The target is a metal-dependent protease of the PAD1/JAB1 superfamily, from Nitrososphaerota, possibly a single domain of it.

Target sequence: MNILVLGGNTRELLSSHAAASEPHESCALLFGDEQEDRTVVREVYPARNADESPVSFSISPEELIRGYVKAGEMGLDVVGIFHSHPSSEAAPSGKDRQYMITNPVPWLIYSGIDGSFRAYILDGDIAEIRVC

Starting nanobody, numbered sequentially along the chain: QVQLQESGGGLVQAGGSLRLSCAKSGRTSSNYNMGWFRQAPGKEREFVAAILLLGGYTNYADSVKGRFTILRDKGMNTAYLQMNSLEPEDTAVYYCAAFRGVEWEVESIDFWGQGTQVTVSS

The two are predicted to dock like this:
């Protein structure tokens, strides 16, 4: 079971990114390092939601590649993906669950309703993990 | 550490097809992109195909475009290389590769499989 550790000002950066994107879902790549039973986020790479939608998100292939290149330049790995729910809880939607199955990195979700961050991984099933 | 095990190699006639599989195992806390490289006798190991874990983006060497297809299963622990319209020049040891970046270079690969021989007879 993994713990997702949000280093530095990650929470502030992500919540500000989410607020700036409203009413659309915001998204970002999370850069950092994987350790024994935890993932440590060290940098946030804000990404454009190519769906421009309040209920879904996507990141273009070109932007994903740019993110991988940027992480490498910083000596970091792409360790997770973030998106926001402007008007719902920080839990995976049906669409989110489909994407998580085919994109099995840690997922960090932010709720615009209550300001919470919740994280999920695929460990057989989709399972919530602790956010520190 | 990540371990990679290839299977599916063998002898095939020119024009034939073969599917390689690569199973990823061992303890891993990170997700890796997967790809295939090959090495013909007396030649350097060269890129064949890659698939990104996020987004499913694929890339191919020019010499195999349109003939080879890289695929992965939903669990992301197995990658496949479907090889169609095989030519004698495709004869090589095929290596599964795992890597974190998008540089399709031998020097950028984090883990290699043991290799599986593909022999295409004329």
């Amino acid at each position: 079971m993994n713990i997702l550790v949000l280093g530095g000002n990650t929470r502030e950066l992500l919540s500000s990114h989410a607020a700036a994107s409203e009413p659309h879902e915001s998204c970002a790549l999370l850069f950092g390092d994987e350790q024994e039973d935890r993932t440590v986020v060290r940098e946030v790479y804000p990404a454009r939601n190519a769906d421009e939608s309040p209920v879904s998100f996507s990141i273009s292939p070109e932007e994903l590649i740019r993110g991988y290149v940027k992480a490498g330049e910083m000596g970091l790995d792409v360790v997770g993906i973030f998106h926001s729910h402007p008007s719902s809880e920080a839990a995976p939607s049906g669409k989110d669950r489909q994407y998580m199955i085919t994109n099995p990195v840690p997922w960090l979700i932010y709720s615009g309703i209550d300001g919470s961050f919740r994280a999920y991984i695929l460990d057989g099933d989709i399972a919530e993990i602790r956010v520190c | 550490q990540v371990q990679l095990q290839e299977s599916g190699g063998g002898l095939v006639q020119a024009g034939g097809s073969l599917r390689l599989s690569c199973a990823k195992s061992g303890r891993t806390s990170s997700n890796y992109n997967m790809g295939w490289f090959r090495q013909a006798p007396g030649k350097e190991r060269e890129f064949v195909a890659a698939i990104l874990l996020l987004g499913g983006y694929t890339n191919y060497a020019d010499s195999v475009k349109g003939r080879f297809t890289i695929l992965r299963d939903k669990g992301m622990n197995t990658a496949y290389l479907q090889m169609n319209s095989l030519e004698p020049e495709d004869t090589a040891v095929y290596y599964c590769a795992a890597f974190r970046g998008v540089e399709w270079e031998v020097e950028s690969i984090d883990f290699w499989g043991q290799g599986t021989q593909v022999t295409v007879s004329s």

All structures and binding outcomes here are computed predictions, and none has been measured in an experiment.

## Variant 1: Asn33Asp and Leu54Glu

For Asn33Asp with Leu54Glu, the predicted result is a large loss of binding relative to the starting design. The binder's Asn33, in CDR1, only grazes target Tyr68, while its Leu54, in CDR2, nestles among target Leu64, Tyr68, Asn103 and Val105. The variant cannot be placed reliably on the target. Burying a charge in this mostly nonpolar patch is probably costly, though either edit could be responsible.

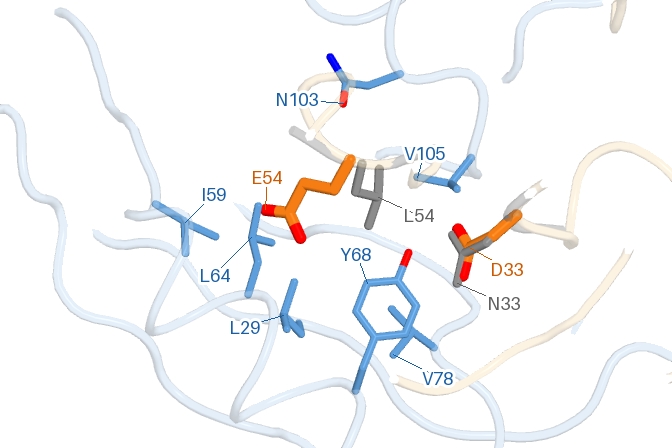
Leu54Glu and Asn33Asp laid onto the earlier pose near target Leu64, Tyr68 and Val105, with old side chains gray, new ones orange and target residues blue. Throughout, dashed lines are the polar contacts of just the one model drawn; the description keeps to bonds found in a majority of the models.

## Variant 2: Leu52Ala and Leu53Met

In this binder, Leu52Ala with Leu53Met sharply reduces predicted binding. In CDR2, Leu52 rests against target Tyr68, and Leu53 against target Pro104 and Val105. Alanine has little reach and methionine is more flexible than leucine, which may explain why no dependable pose emerges.

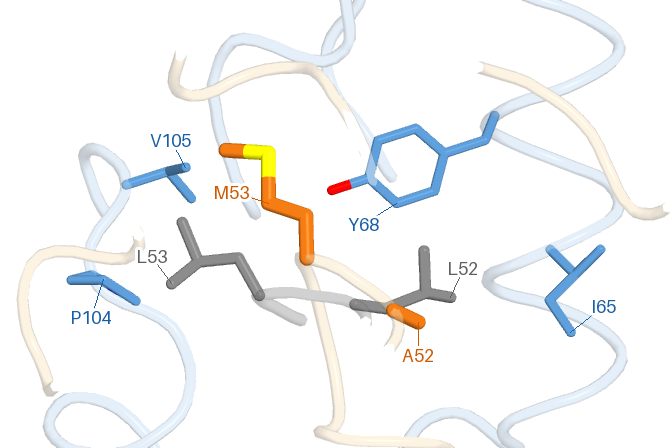
Leu52Ala and Leu53Met, with target Tyr68, Pro104 and Val105.

## Variant 3: Ser30Ala and Leu54Gln

Ser30Ala and Leu54Gln render the binder much less sticky toward the target in the prediction. The new pose is uncertain. Ser30, in CDR1, hydrogen-bonds to target Glu34 through its backbone, which alanine could also do. Suspicion therefore falls on Gln54, which brings a polar amide to leucine's oily site.

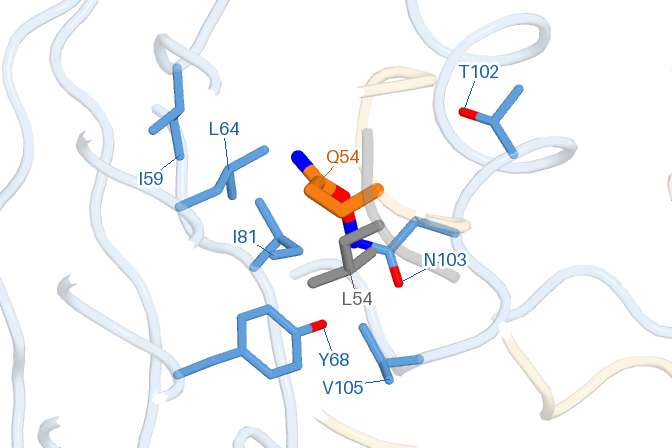
Leu54Gln, with target Leu64, Tyr68, Asn103 and Val105.

## Variant 4: Asn33Thr and Tyr57Arg

With Asn33Thr and Tyr57Arg, the expected affinity falls steeply. The ring of Tyr57, in CDR2, covers Pro61 and Ile65 on a target helix, neither of which can pair with arginine's charge. That mismatch is a plausible cause, but the variant has no trustworthy pose and Thr33 may contribute.

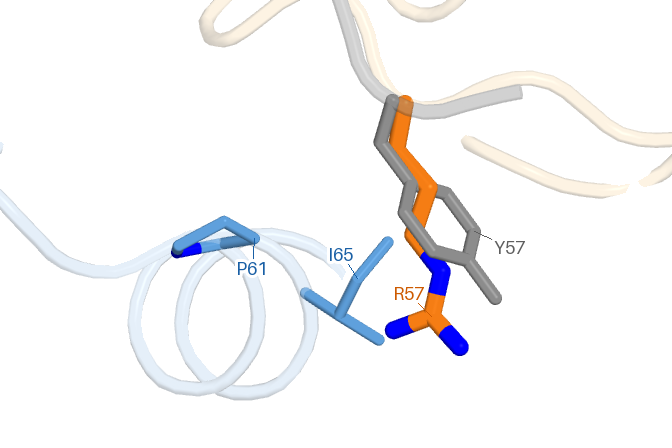
Tyr57Arg, with target Pro61 and Ile65.

## Variant 5: Leu54Phe and Arg100Lys

Modelled binding after Leu54Phe and Arg100Lys is about the same. Phe54 keeps target Leu64 and Asn103 but trades Tyr68 and Val105 for Leu29, Ile59, Ile81 and Trp107, suggesting room for a ring in this hydrophobic pocket. In CDR3, Lys100 preserves arginine's salt bridge to target Asp77. The starting sequence remains the working design.

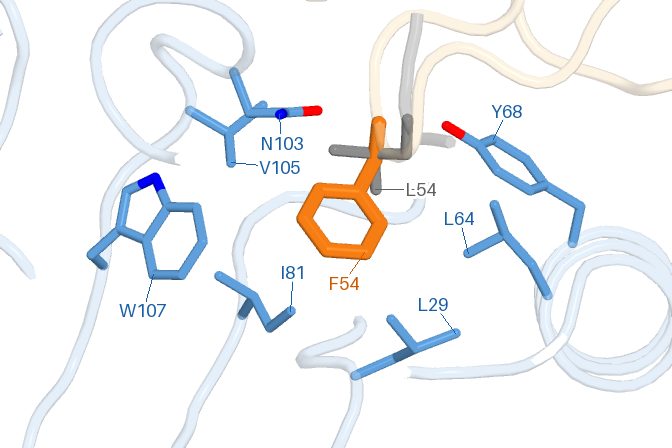
Leu54Phe, with target Leu29, Leu64, Ile81 and Trp107.

## Variant 6: Ser30Arg and Leu53His

For Ser30Arg with Leu53His, the computed result is a gain over the working design. Arg30 replaces a backbone hydrogen bond to target Glu34 with a salt bridge, and also bonds to the target's Pro104 backbone and touches its Ile121. His53 leaves target Pro104 and Val105 to lie against Tyr68 and Val78, hydrogen-bonding to Tyr68 and the Val78 backbone. The binder's Leu54 also picks up target Ile81.

Both new side chains find polar partners, so either could account for the gain. Both edits are carried forward.

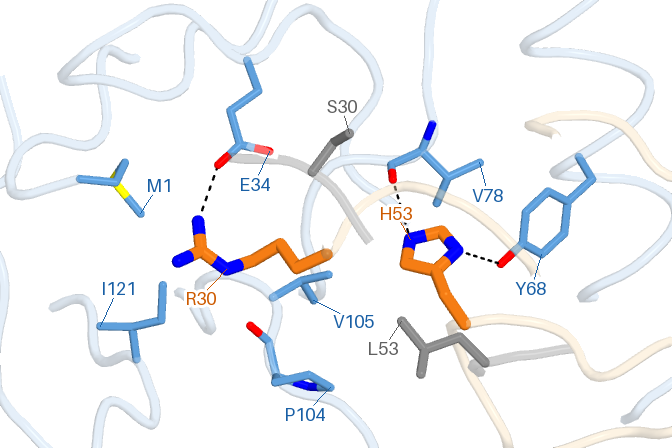
Ser30Arg and Leu53His, with target Glu34, Tyr68, Val78 and Pro104.

## Variant 7: Asn31Ile and Tyr57Leu

Asn31Ile with Tyr57Leu boosts predicted binding. In CDR1, Asn31 only brushes target Glu34, Val78 and Val79, whereas Ile31 sits against Glu34 and Asp77. Tyr57 by now touches only target Pro61, and leucine extends this to Leu64 and Ile65. Closer packing seems to outweigh the loss of Arg30's bond to target Pro104 and His53's packing against target Val78. Both edits join the working design.

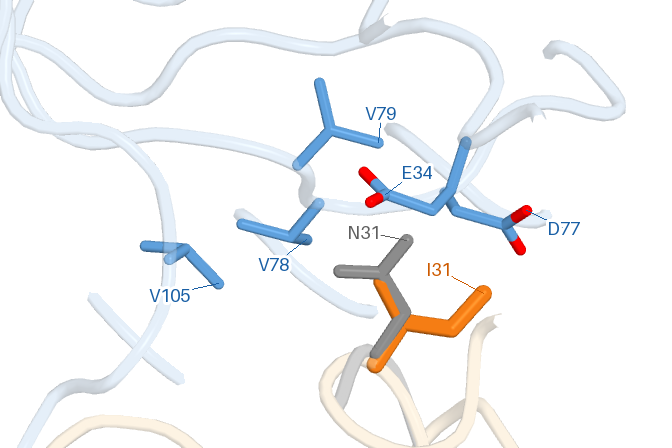
Asn31Ile, with target Glu34, Asp77 and Val78.

## Variant 8: Leu52Gly and Leu54Phe

Leu52Gly and Leu54Phe leave the binder far less sticky in the model, with no settled pose. Glycine removes the side chain that meets target Tyr68 and may loosen CDR2. Phe54 was tolerated earlier, which points toward Gly52. However, Leu54 now lies against target Val78, Ile81, Asn103 and Val105, with its backbone bonded to Tyr68, and a ring may no longer fit.

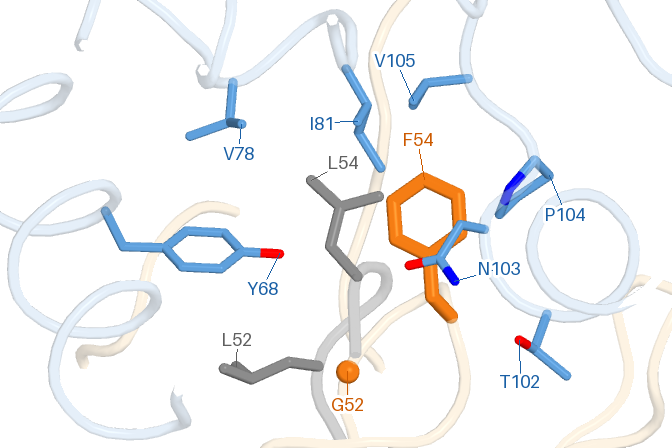
Leu52Gly and Leu54Phe laid onto the earlier pose, with target Tyr68, Val78, Ile81 and Val105.

## Variant 9: His53Phe and Leu57Tyr

The predicted affinity of the His53Phe and Leu57Tyr variant decreases greatly. Phe53 touches target Tyr68 and Val105 but cannot make histidine's hydrogen bonds, and Tyr57 gives up target Leu64. The binder's Leu54 also loses target Val78 and its backbone bond to Tyr68. The cost probably reflects these combined losses along CDR2.

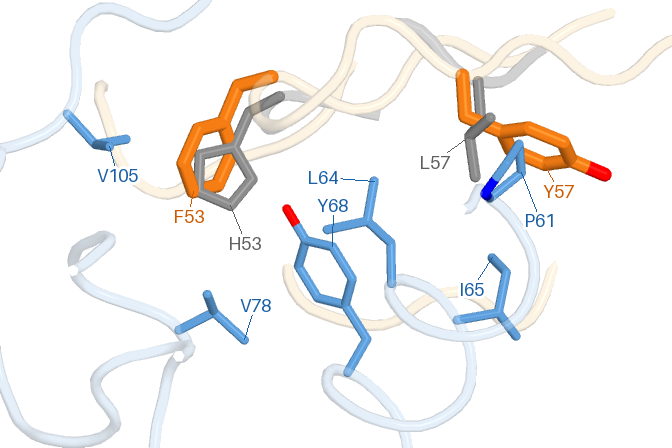
His53Phe and Leu57Tyr, with target Leu64, Tyr68, Val78 and Val105.

## Variant 10: Leu54Ile and Gly55Val

Binding after Leu54Ile and Gly55Val is expected to be much weaker. Gly55, in CDR2, hydrogen-bonds through its backbone to target Asn103. Both replacements are hydrophobic but branch right beside the backbone, which could distort the loop. Without a reliable pose, that remains conjecture.

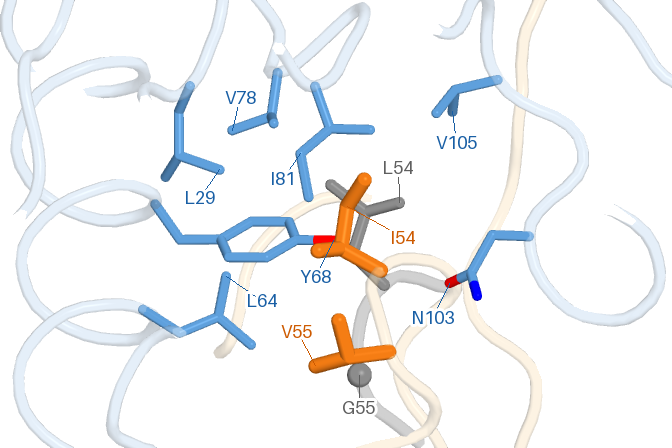
Leu54Ile and Gly55Val, with target Tyr68, Ile81, Asn103 and Val105.

## Variant 11: Leu52Thr and Gly55Phe

For Leu52Thr with Gly55Phe, the prediction is a gain in binding. Thr52 retains the contact with target Tyr68. Phe55 keeps the backbone bond to target Asn103 and adds a ring against Leu64, Ile81 and Asn103. Nearby, the binder's Asn33 gains a hydrogen bond to target Tyr68 and His53 regains target Val78, while Leu54 lets go of target Asn103.

Filling space that glycine left empty is a likely benefit, although Thr52 may share the credit. The working design takes both edits.

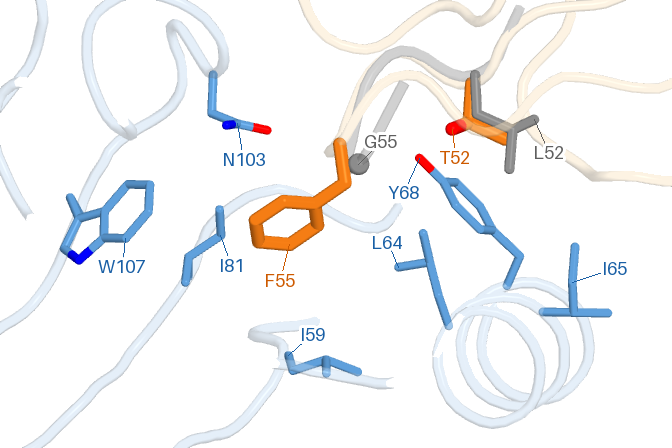
Leu52Thr and Gly55Phe, with target Leu64, Tyr68, Ile81 and Asn103.

## Variant 12: Thr52Leu and His53Ile

Thr52Leu with His53Ile does not appreciably alter computed binding. Leu52 touches target Leu64 as well as Tyr68, and Ile53 swaps histidine's hydrogen bonds for contact with target Pro104 and Val105. The binder's Leu54 loses target Val78 and its bond to Tyr68, and framework Met76 loses target Pro104, but CDR1 gains target Glu36, Val79 and Pro106. Added packing apparently makes up for the missing hydrogen bonds. The working design is unchanged.

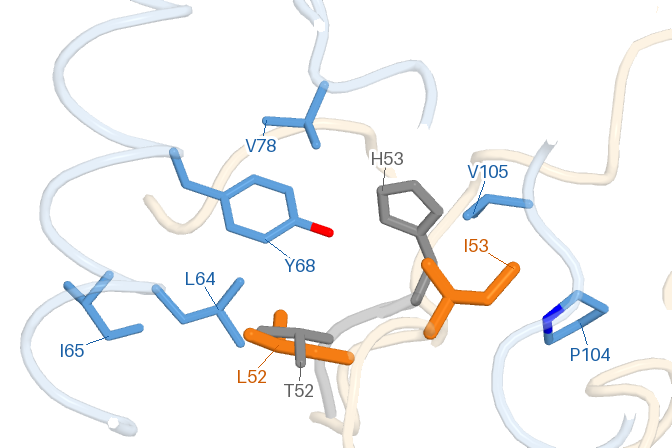
Thr52Leu and His53Ile, with target Leu64, Tyr68, Pro104 and Val105.

## Variant 13: Arg30His and Asn33Gln

Arg30His and Asn33Gln make the binder much less sticky in the prediction, and its placement becomes uncertain. Histidine is shorter than arginine and mostly neutral, a poor substitute in the salt bridge to target Glu34. Glutamine's extra length may also upset the hydrogen bond that Asn33 makes to target Tyr68.

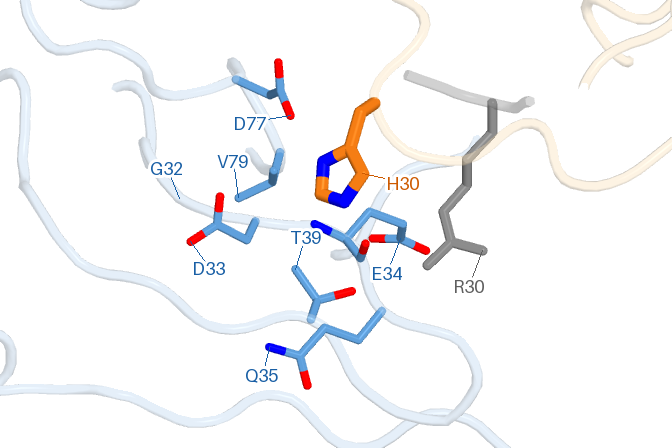
Arg30His laid onto the earlier pose, with target Glu34, Gln35 and Asp77.

## Variant 14: Thr52Ser and Leu57Ser

With Thr52Ser and Leu57Ser, modelled affinity drops heavily and no convincing pose remains. Both edits strip away nonpolar surface, at position 52 beside target Tyr68 and at position 57 beside target Pro61, Leu64 and Ile65. Serine is probably too small and polar to cover this helix face.

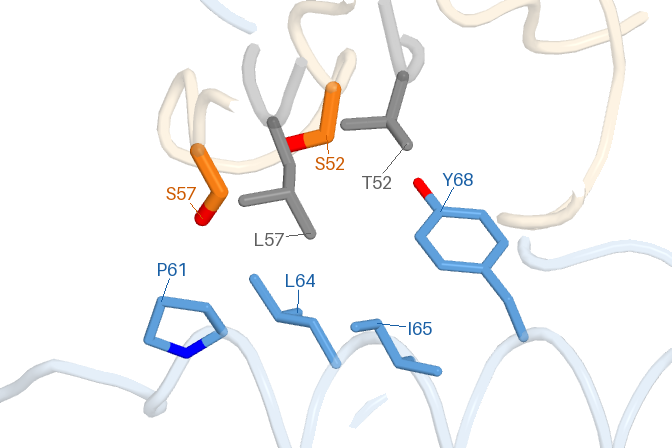
Thr52Ser and Leu57Ser, with target Pro61, Leu64, Ile65 and Tyr68.

## Variant 15: Phe55Arg and Arg100Tyr

Predicted binding after Phe55Arg and Arg100Tyr is far weaker. Arg55 would bring a charge to the hydrophobic site between target Leu64 and Ile81, while Tyr100 cannot form the salt bridge to target Asp77. Either could explain why the variant finds no reliable position.

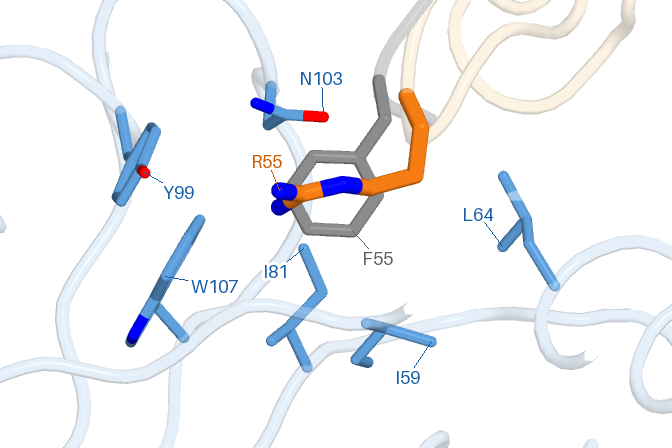
Phe55Arg laid onto the earlier pose, with target Leu64, Ile81, Asn103 and Trp107.

## Variant 16: Phe55Tyr and Leu57Met

For Phe55Tyr with Leu57Met, the computed result is a large loss. Tyr55 keeps target Leu64 and Asn103 but no longer meets Ile81, perhaps because its hydroxyl resists burial. Met57 retains leucine's partners and adds target Tyr68, while the binder's Val102, in CDR3, loses target Ile65. These modest shifts do not fully explain so large a drop.

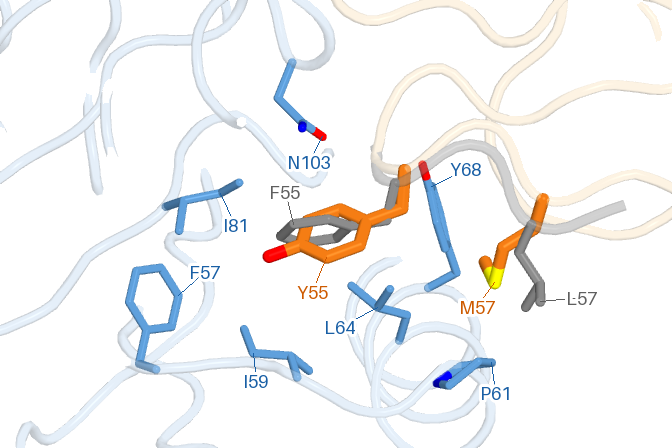
Phe55Tyr and Leu57Met, with target Pro61, Leu64, Ile81 and Asn103.

## Variant 17: Arg30Val and His53Lys

Arg30Val with His53Lys greatly reduces expected binding. Val30 still touches target Glu34 and bonds to it through the backbone, but the salt bridge is gone. Lys53 leaves target Tyr68, keeps the bond to the Val78 backbone, and gains Val105 and a salt bridge to Asp77. In CDR1, Thr28 and Ile31 lose target Glu34, and Ile31 also loses target Asp77. The new charge pair apparently cannot offset these losses.

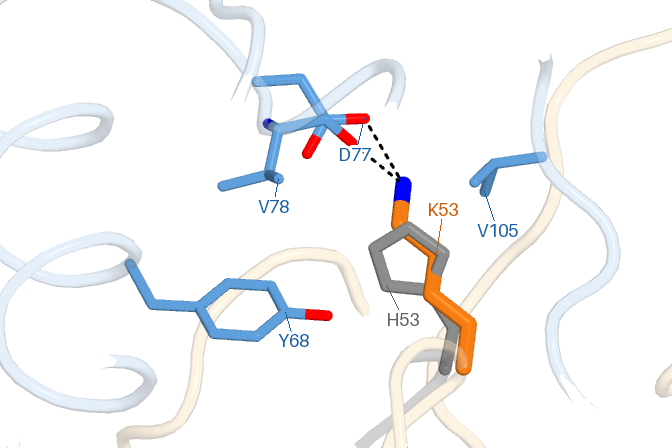
His53Lys, with target Tyr68, Asp77, Val78 and Val105.

## The final design

The best design is variant 11, which carries Ser30Arg, Asn31Ile, Leu52Thr, Leu53His, Gly55Phe and Tyr57Leu. It is predicted to bind far better than the starting design, with moderate confidence in the modelled interface.

Final sequence: QVQLQESGGGLVQAGGSLRLSCAKSGRTSRIYNMGWFRQAPGKEREFVAAITHLFGLTNYADSVKGRFTILRDKGMNTAYLQMNSLEPEDTAVYYCAAFRGVEWEVESIDFWGQGTQVTVSS

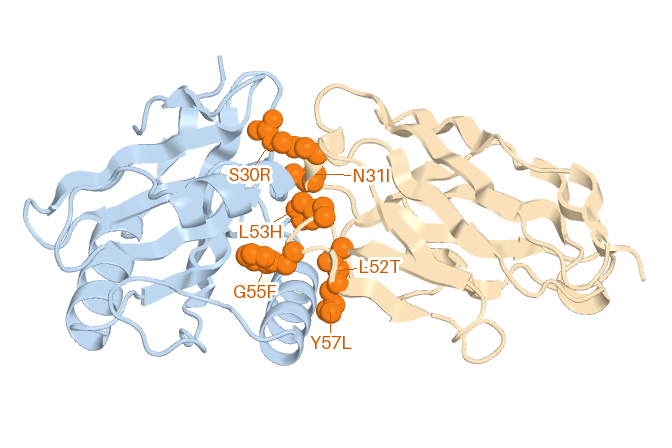
The whole final complex, with the target pale blue, the binder pale orange and side chains that differ from the start as orange spheres.

## What this target wants from a binder

The predictions favor a largely hydrophobic CDR2: Leu54 against target Val78, Ile81 and Val105, Phe55 against target Leu64 and Ile81, and Leu57 along target Pro61, Leu64 and Ile65. Around target Tyr68, they favor threonine or leucine at binder position 52 and hydrogen bonds from Asn33 and His53, although Ile53 does about as well when paired with Leu52.

At the acidic edge, they favor binder Arg30 opposite target Glu34, and arginine or lysine at position 100 opposite target Asp77, with the binder's Ile31 touching both acids.

They disfavor charged or small polar side chains in the hydrophobic patch, shrinking position 52 to serine, alanine or glycine, replacing Asn33, and giving up either salt bridge. Even conservative pairs, such as Phe55Tyr with Leu57Met, can be costly. Because every variant changes two residues, these preferences are inferred from pairs, and no single edit's effect is isolated.